A nanobody against a Coriobacteriaceae L,D-transpeptidase

A surface that mixes aromatic rings, carboxylates and exposed backbone poses a double problem: a binder must cover the rings while replacing the hydrogen bonds that nearby polar groups lose when water is displaced. This site on an L,D-transpeptidase from Coriobacteriaceae is such a surface, built mostly from loops. The structures and binding effects described here, however plausible, are computed and have not been measured.

Target sequence: MGGRDWGAYVDIDISEQRVRYYDANDQLVWESGCITGNPNTGHDTPTGIYFINNKEQNVQLTGAKDPETGEPEYISYVDYWMSFIGGAVGLHDADWQASSSFNDPTAYTWTGSHGCVNLPPDKAAELFNIVQLNDCVIVHM

Starting nanobody, numbered sequentially and not by an antibody scheme: EVQLVESGGGLVQAGESLRLSCAASGSDDPIDYGGWYRQPPGKQREGVAAIWRGGTAGYAESVKGRFAISKANAKNTVYLQMNSLRPEDTAVYYCKVRIGRDNYWGQGTQVTVSS

Backbone model:
């Protein structure tokens, strides 16, 4: 345990639309553009301090169903799932979003997720191989 | 094999409307994510609007209030209604859709808005 409260951590900067992973020595070892939840549809990615609670491959993510139609808000097949708020919010690959959108810090205002932190497929694969259960996740503006 | 057919582009005067269509053929599966992008002359491609399977839609600031994205699930078609068109909306418009695990881009359709 030593003198550190969280060791390695994932830093999610909503204002920049970037995610960074720092090792236990506070050295930057990975980074990527991201697309977080869309604030204009009320799906803001919640700010706070969290912990990676699950890692899973080849996941179907299914949104809440409309009570009138039964239609889910979304269905997304992802290769790498790294949750940090229950089973509902995590980081994952999003091969359906244009690759250029991950370099546009305004993209989340029109194509943003329902709360998850979407990553380019290759960067999601890299992060999945680095991040550990119980790593700290810091989400901020 | 899935193919996208874009239609509805053309030449219009400022203030007029156009409706773009993007029909996905070759699959019975619904569209899980749809988007419209545009490339103005001499500029990089930019995002315009997106729609998720459940109908949640988002818009780039430059088109908010003038454009509306929608979809017709029975026809596997995504639409972009473009109202109050301005010369700066002149671009090649591309649709992109996700069906299941696969992504598809349309070929592009020209929209030209004269002043």
């Amino acid at each position: 345990m030593g003198g550190r409260d969280w060791g390695a951590y994932v830093d999610i900067d909503i204002s920049e639309q970037r995610v960074r992973y720092y090792d236990a020595n506070d050295q930057l070892v990975w980074e990527s553009g991201c697309i977080t939840g869309n604030p204009n549809t009320g799906h803001d990615t919640p700010t706070g301090i969290y912990f990676i609670n699950n890692k899973e491959q080849n996941v179907q993510l299914t949104g809440a169903k409309d009570p009138e139609t039964g239609e889910p808000e979304y269905i997304s097949y992802v290769d790498y799932w790294m949750s940090f708020i229950g089973g509902a919010v995590g980081l994952h690959d999003a091969d359906w979003q244009a690759s250029s959108s991950f370099n546009d810090p305004t993209a989340y205002t029109w194509t943003g997720s329902h709360g998850c932190v979407n990553l380019p497929p290759d960067k999601a694969a890299e992060l999945f191989n680095i991040v550990q259960l119980n790593d700290c996740v810091i989400v901020h503006m | 094999e899935v193919q996208l057919v874009e239609s509805g582009g053309g030449l219009v005067q400022a203030g007029e409307s156009l409706r773009l269509s993007c029909a996905a053929s070759g699959s019975d599966d619904p569209i899980d994510y749809g988007g419209w992008y545009r490339q103005p002359p001499g500029k990089q491609r930019e995002g315009v609007a997106a729609i998720w399977r459940g109908g949640t839609a988002g818009y780039a600031e430059s088109v908010k209030g003038r454009f509306a994205i929608s979809k017709a699930n029975a026809k596997n078609t995504v639409y972009l209604q473009m109202n109050s068109l301005r010369p700066e909306d002149t671009a090649v418009y591309y649709c992109k859709v996700r069906i299941g695990r696969d992504n598809y881009w349309g070929q592009g359709t020209q929209v030209t808005v004269s002043s």

In the starting model, binder residues from all three complementarity-determining regions (CDRs) gather around target Trp96. Binder Gly54 pairs backbone to backbone with target Glu73, while the binder's framework residues Tyr37 and Trp105 rest on target Ala98. Each round modifies the best design so far.

The first round makes Y59W/R101D. Binder Tyr59 in CDR2 grazes target Thr109 and Trp110, and Arg101 in CDR3 lies against target Tyr77. The pair is expected to lower affinity greatly. No reliable binding geometry emerges, and the effects of the larger ring and the reversed charge cannot be separated.

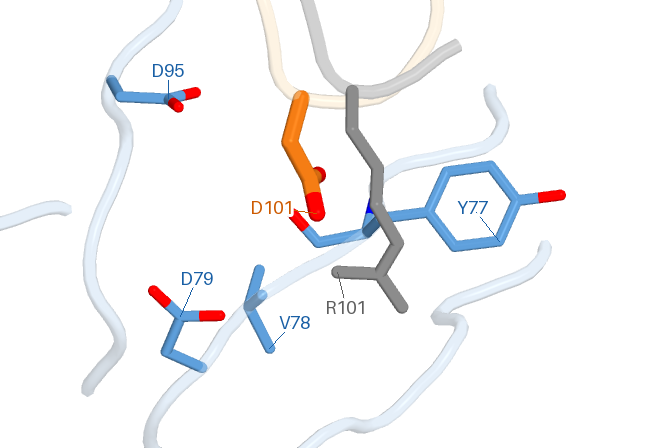
R101D is overlaid on the earlier pose near target Tyr77, Asp79 and Asp95, with the old side chain gray, the new one orange and target residues blue. Throughout, dashed lines are the polar contacts of just the one model drawn; only those that persist from model to model count as bonds in the text.

Round two, R101T, changes only the binder arginine resting on target Tyr77. Versus the starting design, this variant is probably much the weaker binder. It cannot be placed with confidence, which suggests that a short, branched threonine does not replace arginine's reach toward the ring or its charge near the target's aspartates.

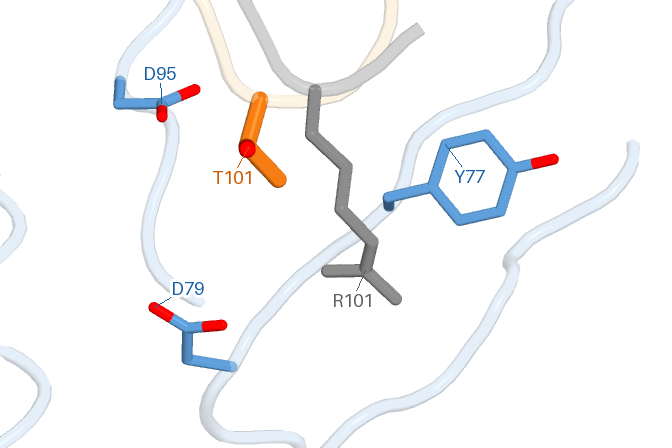
R101T is overlaid on the earlier pose near target Tyr77, Asp79 and Asp95.

Round three makes A57R/N103H. Binder Ala57 in CDR2 just reaches target Thr41, while Asn103 in CDR3 hydrogen-bonds to the backbone of target Asp95 and leans on Trp96. In this variant, the predicted association is weaker than in the starting design. Arg57 remains marginal, and His103 presses on target Asp95 but keeps neither of the asparagine's interactions. That loss may outweigh a new hydrogen bond from binder Lys96 to the backbone of target Gln97.

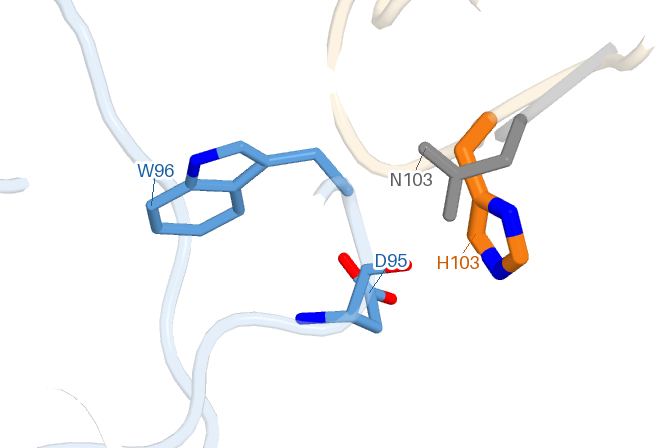
N103H is shown with target Asp95 and Trp96.

Round four, G58W, replaces a CDR2 glycine in faint contact with target Asn38 and Trp110. When it is introduced, the modelled complex is far weaker. No dependable arrangement is found. The indole may not fit, or the loop may need a backbone conformation that glycine adopts most easily.

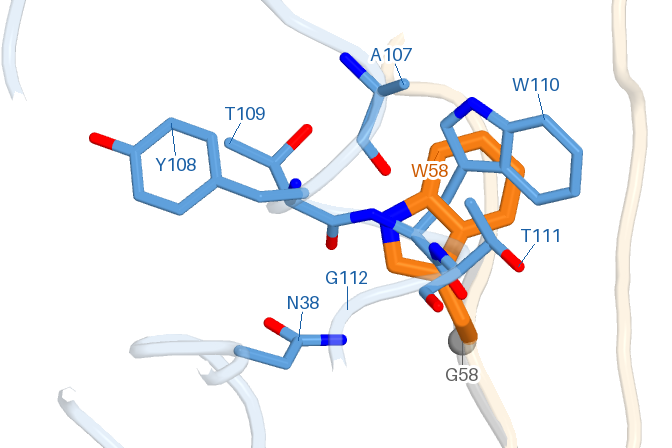
G58W is overlaid on the earlier pose near target Asn38 and Ala107 through Gly112.

Round five, G58S/N103D, alters the same glycine and the binder asparagine bonded to the backbone of target Asp95. These substitutions are expected to lower affinity sharply. The new contacts are uncertain. An ionized aspartate cannot donate a hydrogen bond as the amide can and may repel target Asp95, although the serine could also be responsible.

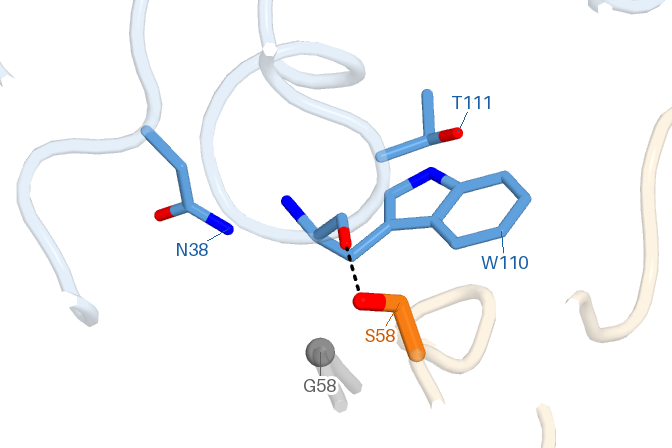
G58S is shown with target Asn38, Trp110 and Thr111.

Round six makes R53K/K96L. Binder Arg53 in CDR2 forms a salt bridge with target Glu71 and touches Ile75, while Lys96 in CDR3 lies against target Trp96 and hydrogen-bonds to its backbone. This variant probably binds far more weakly than the starting design. It has no well-defined placement. Position 53 keeps its charge, so losing the amine at 96 is a plausible cause, but neither change is tested alone.

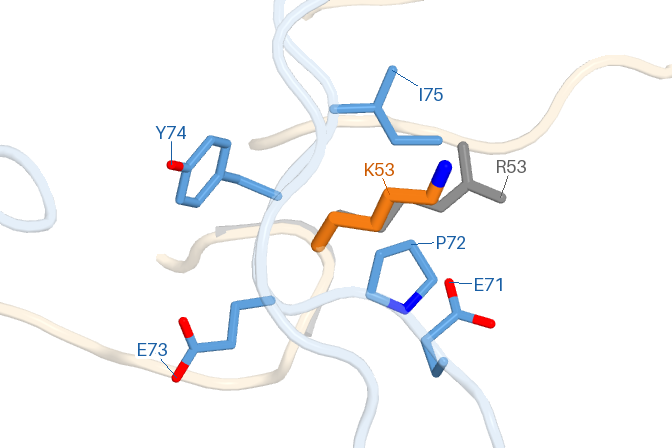
R53K is overlaid on the earlier pose near target Glu71 through Ile75.

Round seven makes G100W/N103W in CDR3, where Gly100 skims target Tyr77 and Asn103 engages target Asp95 and Trp96. The variant's computed hold on the target is much weaker than the starting design's. Its contacts are unresolved, but two indoles may crowd the loop, and one replaces a hydrogen-bonding amide.

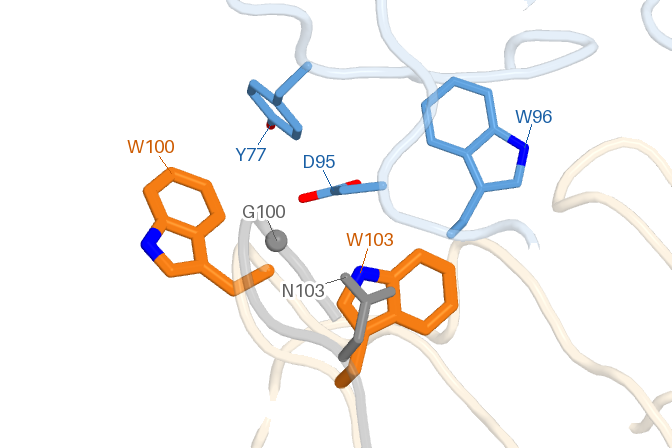
G100W and N103W are shown with target Tyr77, Asp95 and Trp96.

Round eight, G58N/N103R, returns to the binder glycine near target Trp110 and the asparagine beside target Asp95. With these substitutions, the predicted complex is far weaker. No convincing geometry results, so any attraction between arginine and the carboxylate seems insufficient to offset losing the amide, the glycine or both.

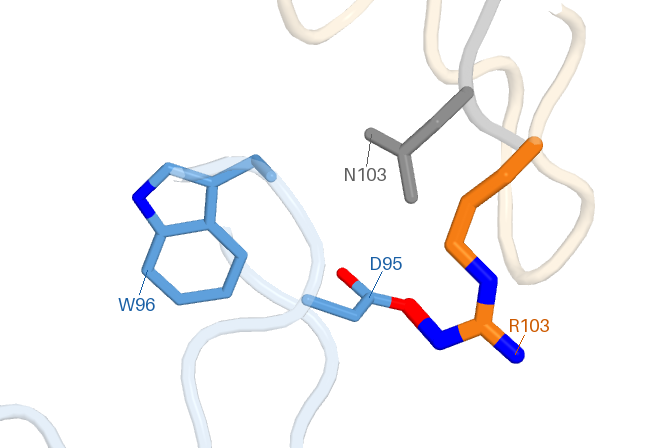
N103R is shown with target Asp95 and Trp96.

Round nine makes R98N. This CDR3 arginine forms a salt bridge with target Asp95, hydrogen-bonds to the backbone of target Tyr77 and lies along target Trp96. The substitution is expected to lower affinity greatly. The binding mode becomes uncertain, perhaps because asparagine is too short to reach these partners.

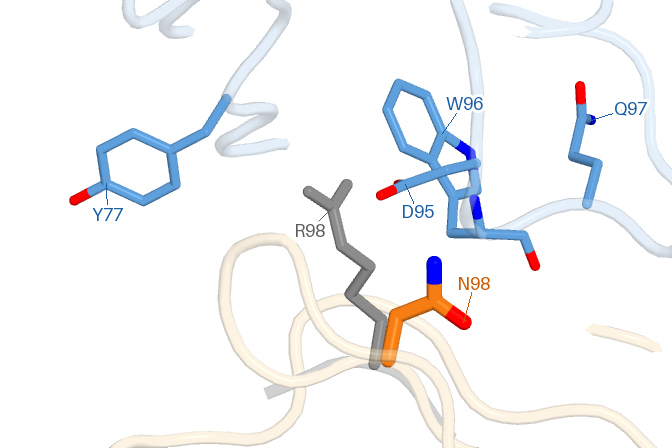
R98N is overlaid on the earlier pose near target Tyr77, Asp95 and Trp96.

Round ten makes A50Y/G100D. Binder Ala50 in CDR2 nestles against target Trp110 and Thr111, and binder Gly100 brushes target Tyr77. Versus the starting design, this is probably a far weaker binder. It takes up no clear position. Tyrosine may overfill a space suited to a methyl group, and aspartate adds negative charge near an acidic surface.

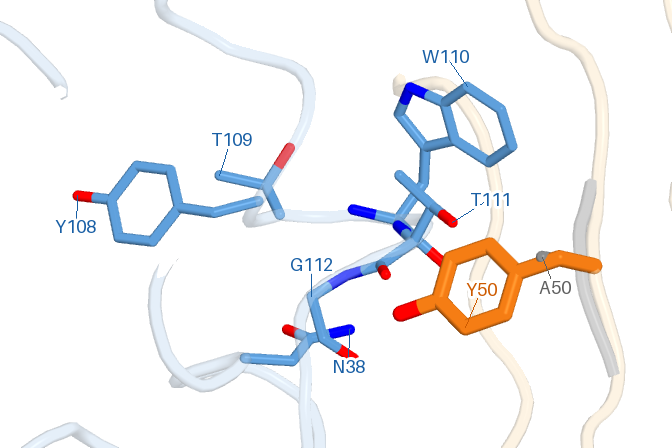
A50Y is overlaid on the earlier pose near target Asn38, Trp110 and Thr111.

Round eleven, N103F, changes only the binder asparagine that meets target Asp95 and Trp96. In this variant, predicted binding is much weaker than in the starting design. No contacts can be assigned reliably, but the result suggests that a bulky nonpolar ring cannot stand in for the compact amide and its hydrogen bond.

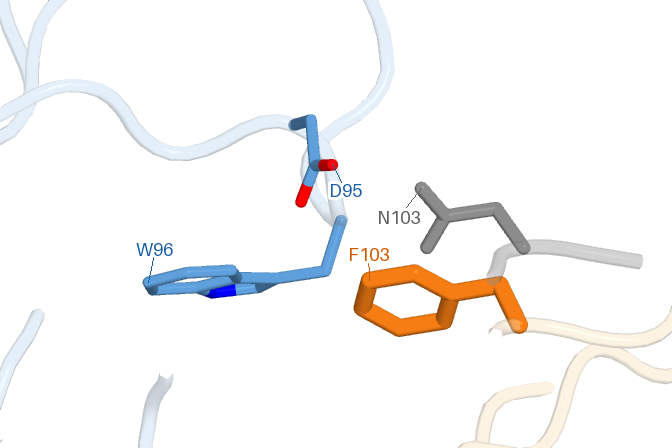
N103F is shown with target Asp95 and Trp96.

Round twelve, Y59W/R101I, replaces the binder tyrosine bordering target Thr109 and Trp110 and the arginine on target Tyr77. When both are introduced, the modelled complex is far weaker. Its geometry is again indeterminate. Binder Trp59 may contribute, but acidic, polar and nonpolar replacements at 101 have now all accompanied large losses, which points to a need for the arginine.

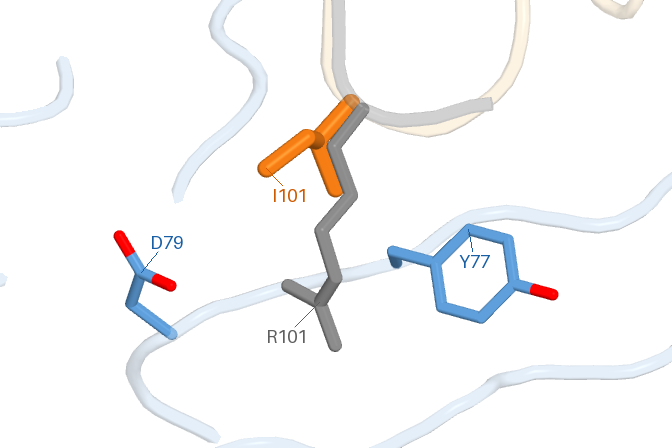
R101I is overlaid on the earlier pose near target Tyr77 and Asp79.

Round thirteen, still on the starting design, makes R53Y/G100Y. Binder Arg53 pairs with target Glu71 and touches Ile75, while binder Gly100 scarcely meets target Tyr77. The pair is expected to raise affinity, and it is carried forward. Tyr53 spreads over target Pro72, Tyr74 and Ile75, and Tyr100 settles against target Tyr77. Elsewhere in the binder, Thr56 gains a hydrogen bond to target His114, Arg98 packs against target Asp95, and Trp52 loses contact with target Tyr74. Broader aromatic contact probably repays the lost salt bridge, though neither tyrosine can be credited alone.

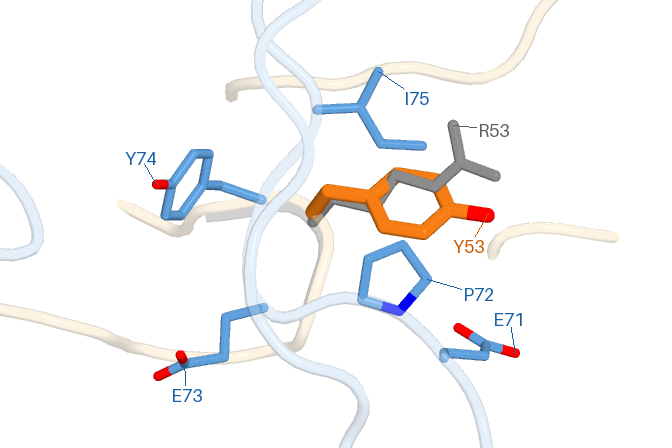
R53Y is shown with target Glu71, Pro72, Tyr74 and Ile75.

Round fourteen makes D32N at a CDR1 aspartate that lightly touches target Ile75 and Tyr77. Versus the best design so far, the variant is probably the stronger binder, and it is kept. Asn32 touches the same residues just as lightly, and binder Arg98 loses its added packing against target Asp95, so contacts do not explain the gain. Removing a negative charge near an acidic site may help.

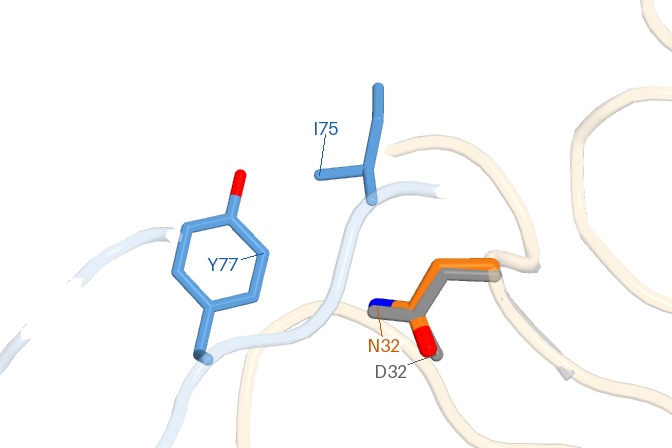
D32N is shown with target Ile75 and Tyr77.

Round fifteen makes Y59Q/R98Q. Binder Tyr59 borders target Thr109 and Trp110, and binder Arg98 links target Tyr77, Asp95 and Trp96. In this variant, predicted binding is stronger than in the best design so far, and both substitutions are retained. Gln59 only grazes target Trp110. Gln98 gives up the salt bridge and the backbone bond, but hydrogen-bonds to target Asp95 and stays against Trp96. Binder Asn32, Tyr33 and Trp52 gain packing against target Ile75, Gln97 and Gly112, respectively. One methylene longer than asparagine, glutamine may have the reach that R98N lacks, although the background differs and Y59Q may share the credit.

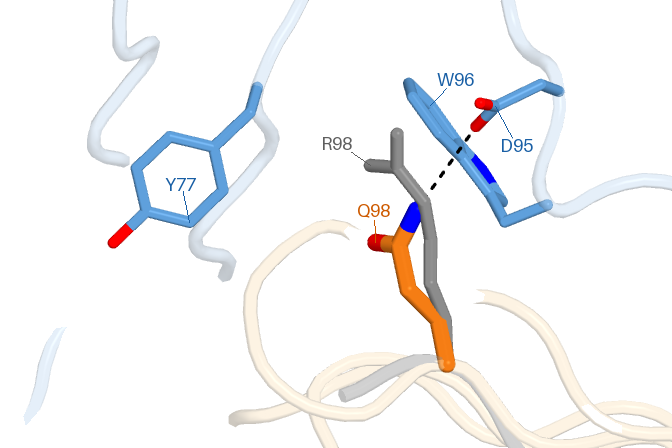
R98Q is shown with target Tyr77, Asp95 and Trp96.

Round sixteen, N32D/Q59Y, restores two starting residues. Binder Asn32 now rests on target Ile75, and binder Gln59 skims target Trp110. With these reversions, the modelled complex is weaker, and they are discarded. Asp32 and Tyr59 make only glancing contacts, while binder Tyr33 and Ala60 lose their packing against target Gln97 and Trp110, respectively. One or both amides may therefore act by helping other residues settle onto the target.

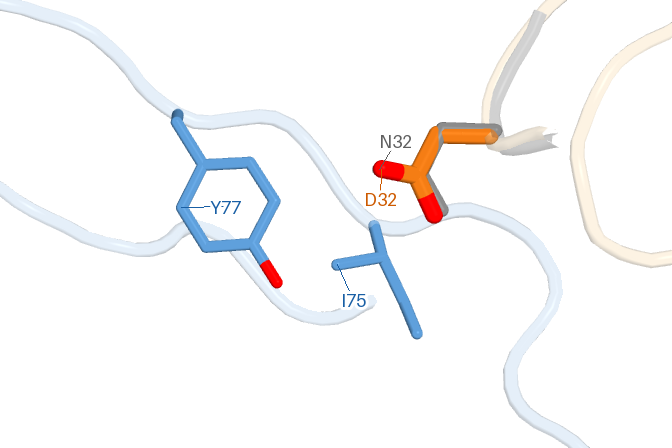
N32D is shown with target Ile75 and Tyr77.

The best design overall is that of round fifteen, D32N/R53Y/Y59Q/R98Q/G100Y. Its interface is confidently modelled, and it is predicted to bind far better than the starting nanobody.

Final sequence: EVQLVESGGGLVQAGESLRLSCAASGSDDPINYGGWYRQPPGKQREGVAAIWYGGTAGQAESVKGRFAISKANAKNTVYLQMNSLRPEDTAVYYCKVQIYRDNYWGQGTQVTVSS

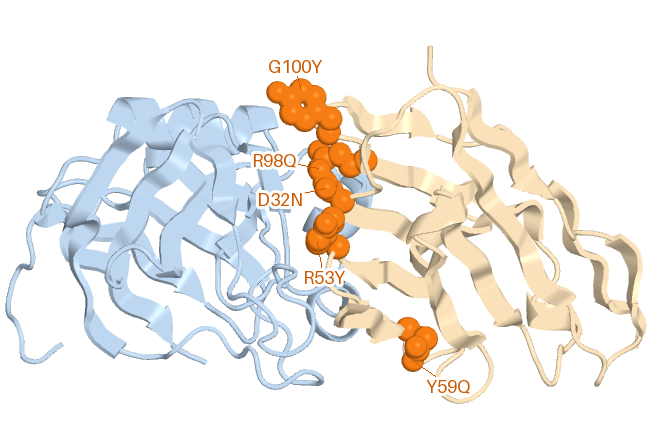
The whole final complex is shown with the target pale blue, the binder pale orange and the side chains that differ from the start as orange spheres.

The predictions favor a binder that lays aromatic rings across this site. Binder Tyr33 and Trp52 cover target Trp96, and Tyr100 joins Arg101 on target Tyr77. Binder Tyr53 spans target Pro72, Tyr74 and Ile75 and, in the final model, hydrogen-bonds to target Glu71. Around target Asp95, they favor hydrogen-bond donors of suitable length, namely binder Lys96, Gln98 and Asn103. At the margins they lean toward neutral amides at binder positions 32 and, less certainly, 59.

They also favor keeping binder Ala50 and Gly58 small beside target Trp110. They argue against replacing binder Arg101 or Asn103, shortening position 98 to asparagine, or adding carboxylates near this acidic surface, although the evidence on Ala50 and on most added carboxylates comes from paired substitutions.